# Nanobody substitutions at the surface of Bsl6464

The target was the Bsl6464 protein, or possibly one domain of it: MLAITSHAYRPGVMTELSERTKANMDVVLEETCRQLPHGGDHDSRKFIAERLIEAAQAGHSTLGELGIVARRALAEIIAKGS

The starting binder was this 121-residue nanobody: QVQLVETGGGSVQAGDSLTLSCAASERLSILGYAGWYRQVPGKEREPVAALRFATGTTNYADSVEGRFTISRDNAKNTMYLRMSSLKPEDTAVYYCAAGYFGSDVERPAYWGQGTQVTVSS

Backbone model:
Amino acid sequence: MLAITSHAYRPGVMTELSERTKANMDVVLEETCRQLPHGGDHDSRKFIAERLIEAAQAGHSTLGELGIVARRALAEIIAKGS
Amino acid sequence: QVQLVETGGGSVQAGDSLTLSCAASERLSILGYAGWYRQVPGKEREPVAALRFATGTTNYADSVEGRFTISRDNAKNTMYLRMSSLKPEDTAVYYCAAGYFGSDVERPAYWGQGTQVTVSS
Repeated sequence: MLAITSHAYRPGVMTELSERTKANMDVVLEETCRQLPHGGDHDSRKFIAERLIEAAQAGHSTLGELGIVARRALAEIIAKGS
Repeated sequence: QVQLVETGGGSVQAGDSLTLSCAASERLSILGYAGWYRQVPGKEREPVAALRFATGTTNYADSVEGRFTISRDNAKNTMYLRMSSLKPEDTAVYYCAAGYFGSDVERPAYWGQGTQVTVSS
């Protein structure tokens, strides 16, 4: 699974998604990261971004769908930091 | 690897306008954001303006709000910083920088070499 996650975070992946999907991902990412200190450090932001990219590649494109993905990723970050 | 090249820097008088250009070696659409940063000798590099490509959202430092405008031309893979009502305090080396989706704007992945802007009273 790590190889799939690393592969999904390539810079070129973003050009394969529709403009609407990319905009929804950006909104969800920034809203989710606002809940982290200072908007989230590099690793936290990357973790959430990778989960959103994976979801978008799987066909999830709405704010609702992507929001669920981001909240789960945030919960994982919080659990690791404990 | 994305290469960024700034042009347009120079010396001007207080109150003048100046436009900086940043040409990218790749389509801007592969990036999450791009922005302008500046550094005064002896101080840390600070964000000036940023543009998130997916939403078109712009953010500005308080010190430049209302005076500076960031924009882009996707056909030319170029980002711009239009600086008006320049002040001596705007004197700095200006850097174009960019990051991929999700990256922290304080730690861009790609940087230009910088262009000097000098504003005389």

The site was largely helical, with some adjoining loops. The nanobody's CDR3 lay against a hydrophobic patch and Arg45 of the target, CDR2 faced target Asp26 and Glu30, and CDR1 reached target Thr15. All structures and binding effects described here were computed, not measured. Numbering runs sequentially along each chain rather than by an antibody scheme, and every substitution is in the nanobody.

## Design 1

Ile30Tyr with Gly102Phe was disfavored by the calculation relative to the starting design. In CDR1, Ile30 had rested on target Thr15, while the CDR3 backbone at Gly102 had hydrogen-bonded to target Arg45. The variant could not be placed reliably. Either aromatic ring might have crowded the interface.

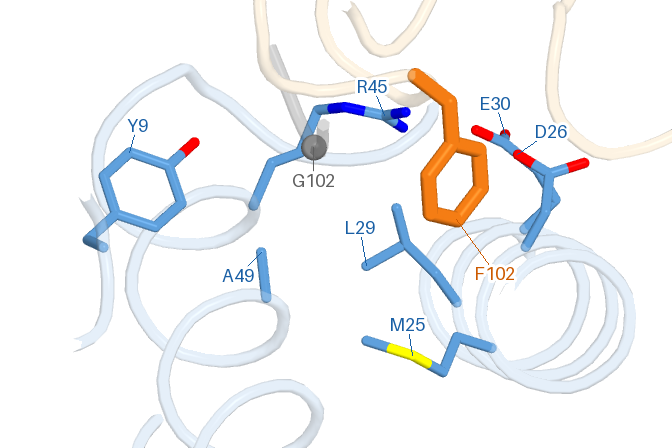
Gly102Phe laid onto the earlier pose near target Asp26, Leu29 and Arg45, with the old side chain gray, the new one orange and target residues blue. Throughout, dashed lines are the polar contacts of just the one model drawn; the text counts only contacts that most of the models share.

## Design 2

Tyr100Val alone was predicted to be deleterious. This CDR3 tyrosine had lain against target Tyr9, and with the smaller valine no dependable pose emerged, perhaps because some aromatic contact was lost. The starting design remained the running best.

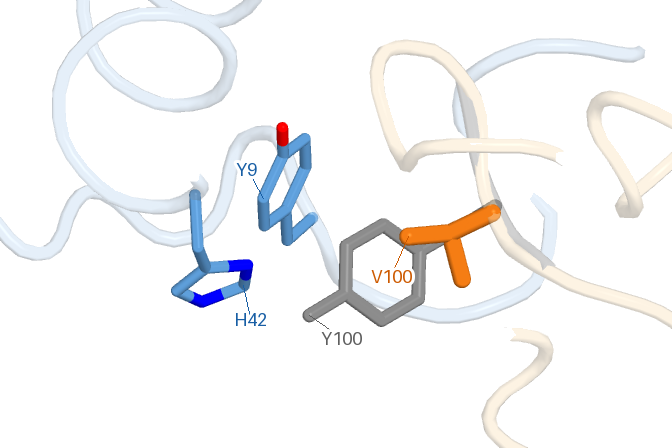
Tyr100Val beside target Tyr9 and His42.

## Design 3

Tyr100Val, Asp104Ser and Glu106Lys, all in CDR3, were together predicted to be beneficial and became the running best. Val100 kept the contact with target Tyr9. Ser104 grazed target Arg45, as the aspartate had, and Lys106 brushed target His38, where the glutamate had lacked a regular partner.

Since valine alone had been disfavored, the gain probably depended on one or both of the other substitutions. Each removed negative charge, which might suit a site bearing Asp26, Glu30 and Asp41.

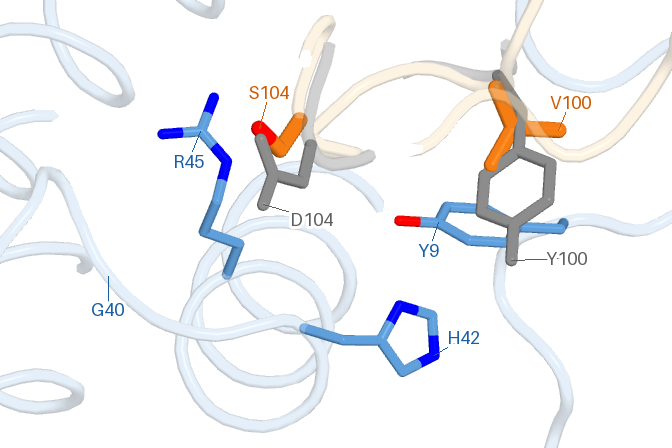
Tyr100Val and Asp104Ser with target Tyr9, Gly40, His42 and Arg45.

## Design 4

The calculation disfavored Leu31Gly in CDR1. The leucine had made no consistent target contact, and the glycine only skimmed target Met14. Nanobody Phe101 regained a contact with target Leu52 but lost its backbone hydrogen bond to target Tyr9 and its contact with target Asp26. The leucine may have helped to hold the loops in shape.

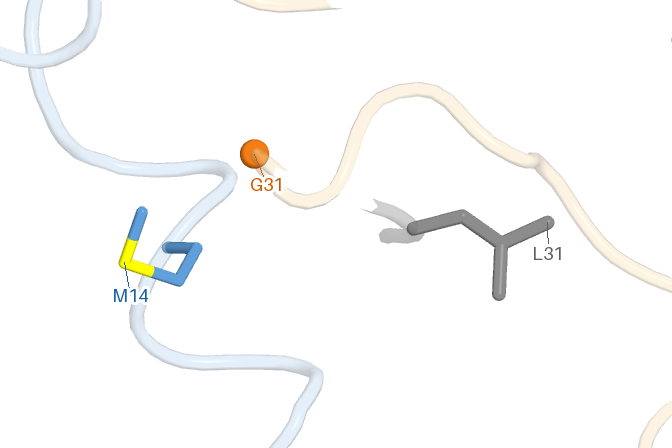
Leu31Gly near target Met14, with the old binder laid onto the new pose.

## Design 5

Phe101Met was predicted to be strongly deleterious. This CDR3 ring had sat among target Met14, Met25, Leu29, Ala49 and Ile53, and without it the binding mode became uncertain. Methionine is also hydrophobic, so the patch apparently needed the breadth and rigidity of a ring as well.

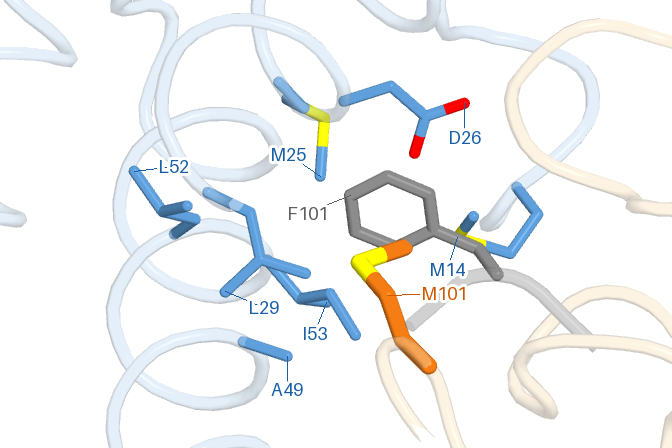
Phe101Met among target Met14, Met25, Leu29, Ala49, Leu52 and Ile53.

## Design 6

Tyr33Phe in CDR1 and Thr57Arg in CDR2 were favored by the calculation, and the pair was carried forward. Neither position engaged the target consistently before or after. The gains appeared in CDR3, where the Ser103 backbone hydrogen-bonded to target Arg45, Ser104 settled against that arginine, and Arg107 hydrogen-bonded to the backbone of target Gly40. The effect seemed indirect and could not be assigned to either substitution.

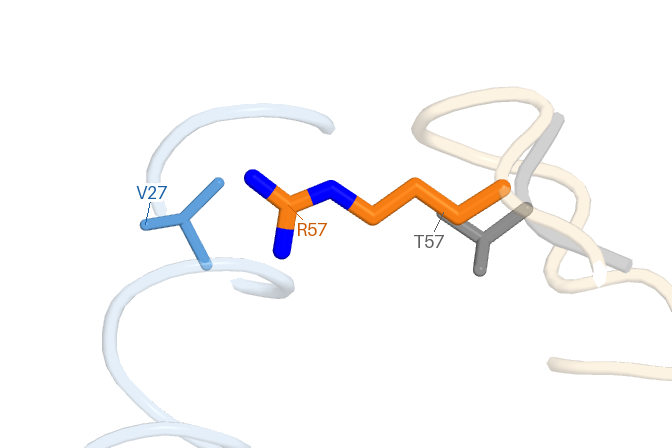
Thr57Arg near target Val27.

## Design 7

The combination of Arg27Asn, Gly102Arg and Arg107Ile was strongly disfavored by the calculation. The nanobody adopted a different pose, and its residue 27 lost a glancing contact with target Thr15. Arg102 formed a salt bridge with target Glu19 and a backbone hydrogen bond to target Asp26, replacing the glycine's bond to Arg45. Ile107 lay against target Lys46, whereas the arginine had engaged target Gly40 and Asp41. The new contacts apparently did not make up for the old arrangement.

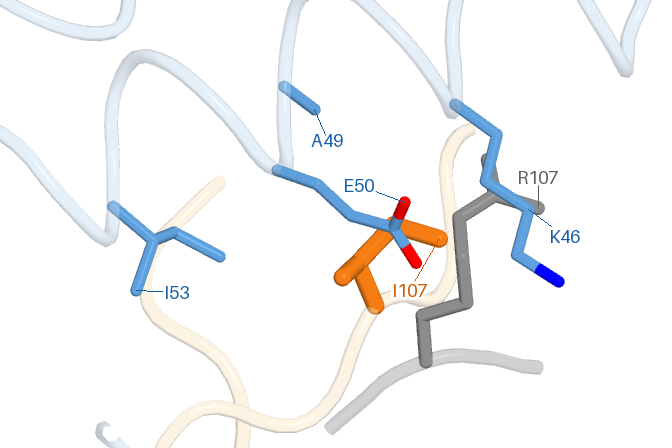
Arg107Ile with target Lys46, Ala49, Glu50 and Ile53, the old binder laid onto the new pose.

## Design 8

Arg52Asp with Arg107Leu was predicted to be highly deleterious, and no trustworthy complex resulted. In CDR2, Arg52 had formed a salt bridge with target Asp26 and leaned on target Glu30, so an aspartate would face like charges. Leucine's side chain could not reproduce the hydrogen bond from Arg107 to target Gly40. Either loss could have mattered.

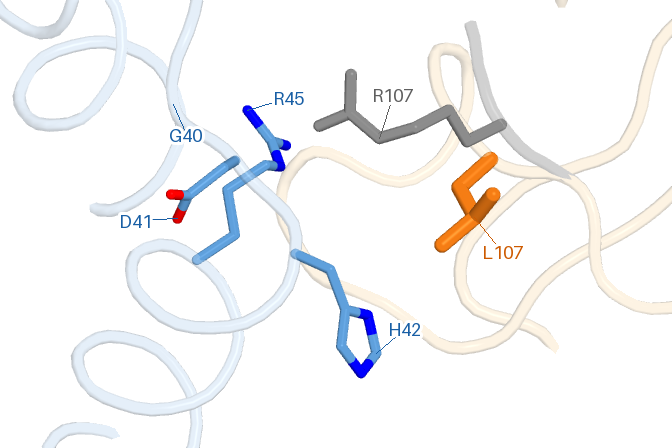
Arg107Leu laid onto the earlier pose beside target Gly40, Asp41, His42 and Arg45.

## Design 9

The calculation strongly disfavored Arg52Ser, Gly102Arg and Ser104Phe together, leaving the pose unresolved. Serine lacked the charge and reach for the salt bridge to target Asp26. The other substitutions put bulky side chains where small residues had approached target Arg45, plausibly crowding it.

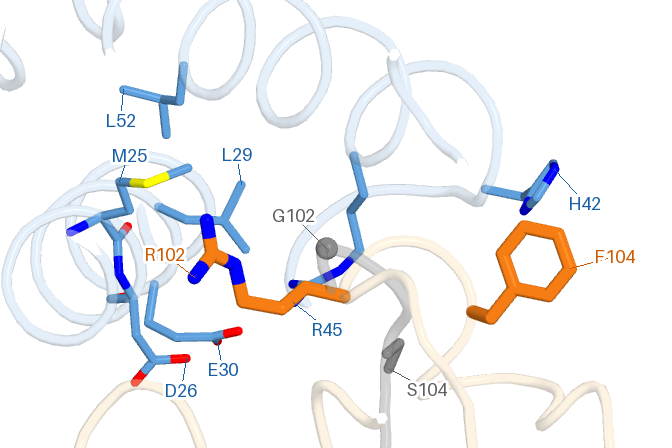
Ser104Phe and Gly102Arg laid onto the earlier pose near target Asp26, Leu29, His42 and Arg45.

## Design 10

Gly102Ala with Ser104Asp was predicted to be strongly deleterious. Both original residues had contacted target Arg45, and the variant had no convincing placement. Even a methyl group may have been too much at position 102, although the restored negative charge at 104 could also have been responsible.

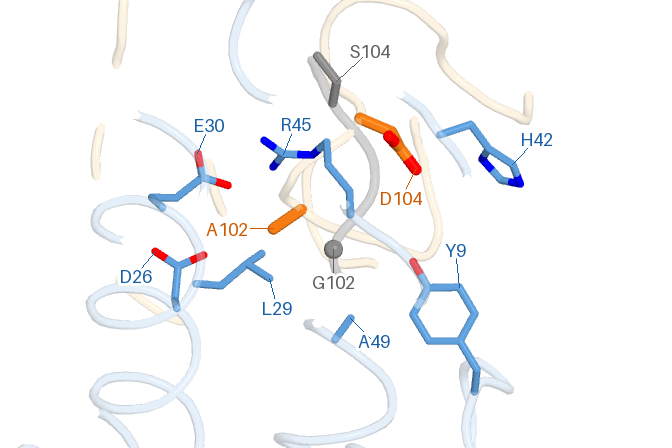
Gly102Ala and Ser104Asp laid onto the earlier pose near target Leu29, His42 and Arg45.

## Design 11

Val100Tyr, Ser104Asp and Lys106Asp were heavily disfavored by the calculation. By this stage neither valine nor tyrosine at 100 held a regular target contact. Asp104 only grazed target Arg45, and Asp106 lost the lysine's hydrogen bond to the backbone of target His38. Nanobody Arg107 also let go of target Gly40, although Arg52 gained a salt bridge with target Glu30. Acidic residues seemed a poor match for this target loop, whose backbone carbonyls call for hydrogen-bond donors.

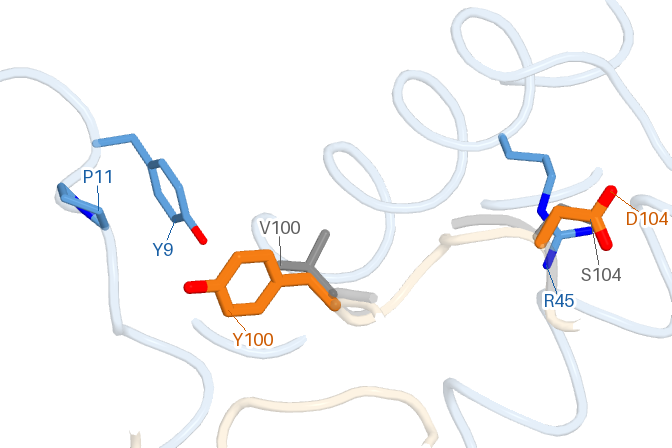
Val100Tyr and Ser104Asp with target Tyr9, Pro11 and Arg45.

## Design 12

Gly102Met on its own was predicted to be strongly deleterious, with no reliable pose. This isolated the effect of position 102. Glycine probably let the backbone come close enough to hydrogen-bond to target Arg45, either by needing no room or by adopting a conformation difficult for other residues.

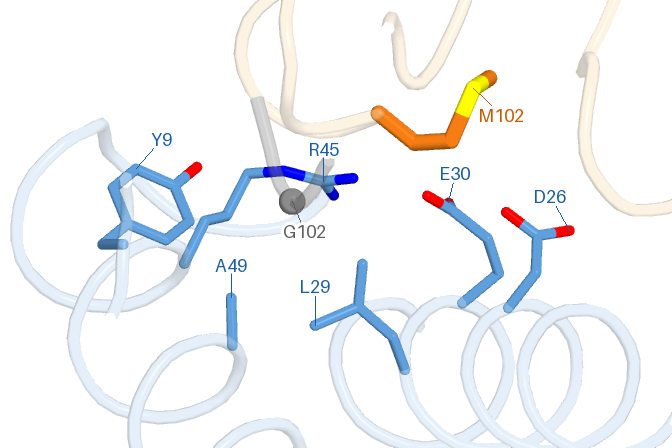
Gly102Met laid onto the earlier pose near target Asp26, Leu29, Arg45 and Ala49.

## Design 13

The calculation strongly disfavored Ile30Phe with Gly102Ile and could not settle on a binding mode. Ile30 had been only lightly in touch with target Thr15. Losing the glycine next to target Arg45 could have sufficed, so little was learned about phenylalanine at 30.

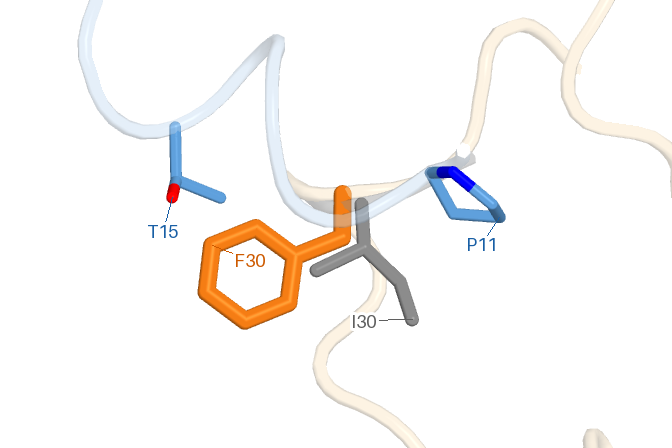
Ile30Phe laid onto the earlier pose beside target Pro11 and Thr15.

## Design 14

Thr55Ile with Arg107Lys was predicted to be highly deleterious. In CDR2, isoleucine kept the threonine's contacts with target Ala23 and Asp26, and Arg52 gained a salt bridge with target Glu30. Lys107, however, lost the arginine's contacts with target Gly40 and Asp41, and the bond from Ser103 to target Arg45 disappeared. This suggested that positive charge alone was insufficient at 107, though burying isoleucine beside an aspartate may also have contributed.

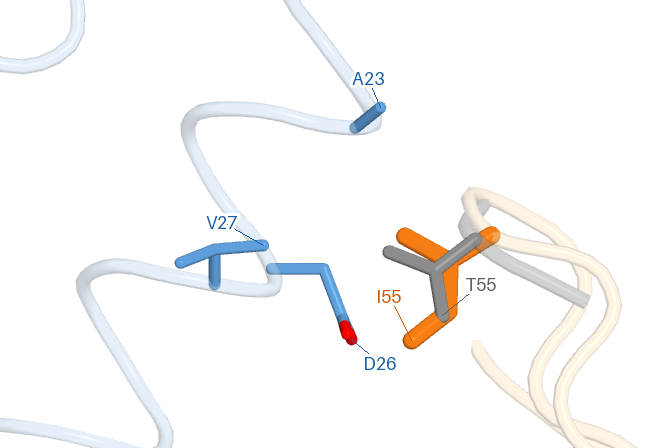
Thr55Ile against target Ala23, Asp26 and Val27.

## Design 15

Ser104Glu alone was strongly disfavored by the calculation. The glutamate still lay against target Arg45 but formed no salt bridge with it. Nanobody Ser103 and Arg107 lost their hydrogen bonds to target Arg45 and Gly40, and Thr55 left target Ala23. The longer, acidic side chain appeared to disturb its neighbors, despite the opposite charge nearby.

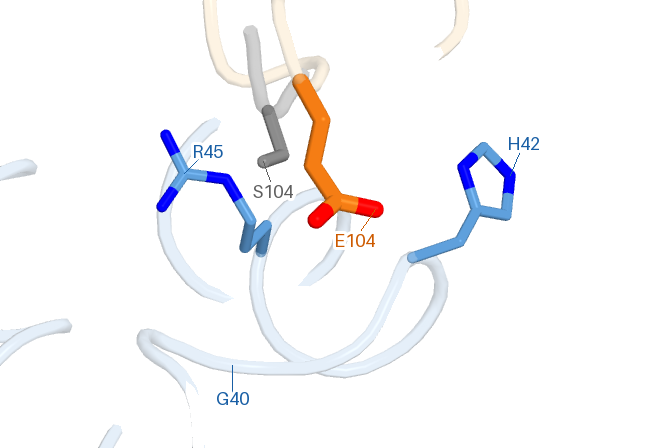
Ser104Glu beside target Gly40, His42 and Arg45.

## Design 16

Arg27Lys, Thr55Ser and Gly102Leu were jointly predicted to be strongly deleterious, and their pose was uncertain. The first two were conservative changes at contacts with target Thr15 and with target Ala23 and Asp26, respectively. Leucine in place of the glycine at target Arg45 was the likeliest cause, given the methionine result.

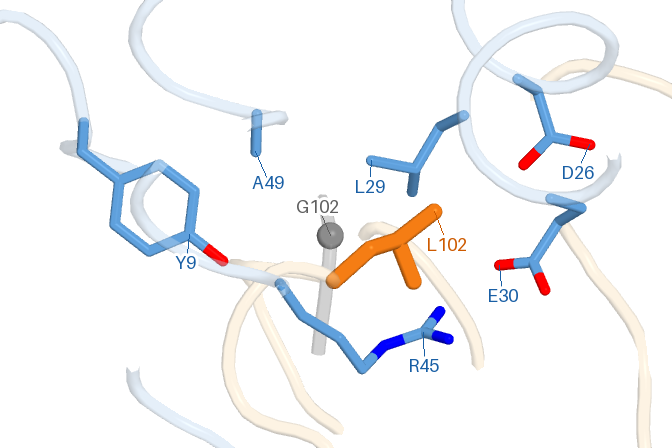
Gly102Leu laid onto the earlier pose near target Asp26, Leu29, Arg45 and Ala49.

## Design 17

The calculation heavily disfavored Ile30Pro, Arg52Tyr and Thr55Val, and gave no credible complex. Tyrosine and valine removed a positive charge and a hydroxyl that had faced target Asp26, while proline may have distorted CDR1 near target Thr15. Their contributions could not be separated.

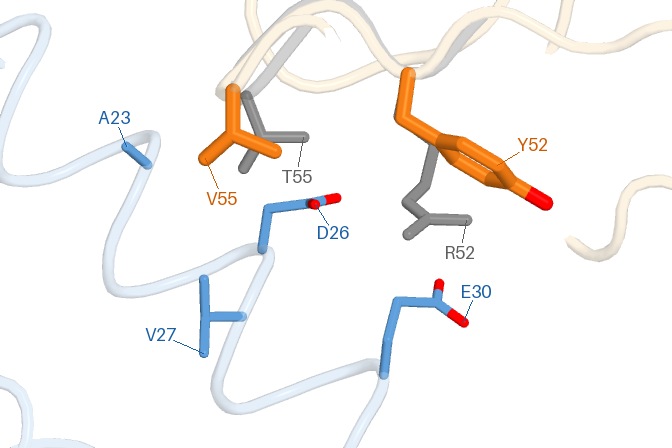
Thr55Val and Arg52Tyr laid onto the earlier pose near target Ala23, Asp26, Val27 and Glu30.

## Design 18

Phe53Leu in CDR2 was predicted to be beneficial and became the running best. Neither side chain contacted the target consistently. The adjacent Arg52 gained a salt bridge with target Glu30, while also nearing the like charge of target Arg45. Leucine may have let the loop settle differently, but that bridge had also appeared in disfavored designs, so the contacts did not fully explain the gain.

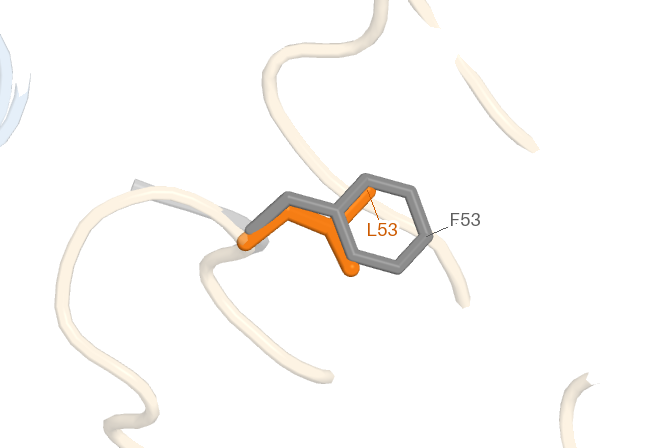
Phe53Leu, with no target residue close enough to be drawn.

## Design 19

Thr55Ser, Lys106Asp and Arg107Asp were disfavored by the calculation. Ser55 lost the threonine's contact with target Ala23 but hydrogen-bonded to target Asp26 through both side chain and backbone. The aspartates lost the hydrogen bonds to the backbone of target His38 and Gly40, which probably outweighed any gain in CDR2.

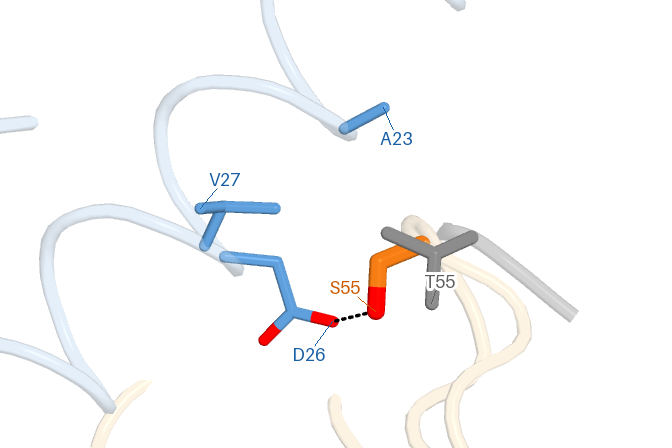
Thr55Ser beside target Ala23, Asp26 and Val27.

## The overall best and what the target wants

Design 18 was the overall best, with a confidently modelled interface, and was strongly favored over the start by the calculation. It carried Tyr33Phe, Phe53Leu, Thr57Arg, Tyr100Val, Asp104Ser and Glu106Lys.

Its sequence was: QVQLVETGGGSVQAGDSLTLSCAASERLSILGFAGWYRQVPGKEREPVAALRLATGRTNYADSVEGRFTISRDNAKNTMYLRMSSLKPEDTAVYYCAAGVFGSSVKRPAYWGQGTQVTVSS

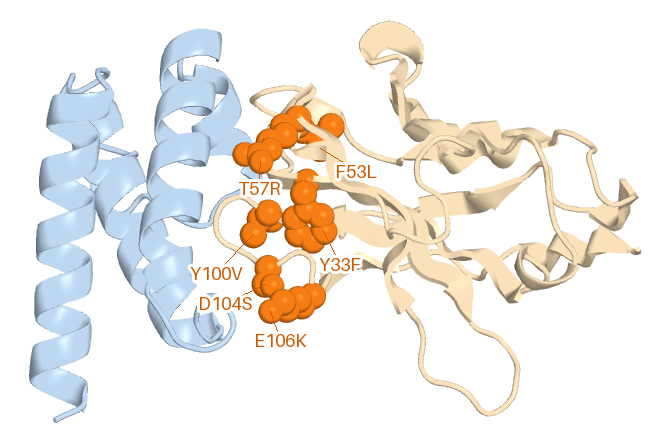
The final complex, with the target pale blue, the nanobody pale orange and side chains that differ from the start as orange spheres.

The predictions favored a CDR3 with phenylalanine at 101 for the target's hydrophobic patch, glycine at 102, and a small, neutral serine at 104, with the backbone of 102 and 103 bonding to target Arg45. Single substitutions supported the choices at 101, 102 and 104. Combined substitutions pointed to lysine at 106 and arginine at 107 as donors to the backbone of target His38 and Gly40.

On less direct evidence, they favored Arg52 in CDR2 against target Asp26 and Glu30, with a small polar residue such as Thr55 alongside. Nanobody Ile30 rested on target Pro11 and Thr15 but was never changed alone. Away from the direct contacts, leucine was preferred to glycine at 31 and to phenylalanine at 53.

The calculations argued against replacing Gly102, giving up the ring at 101, removing the arginines at 52 and 107, or placing acidic side chains at 104, 106 and 107.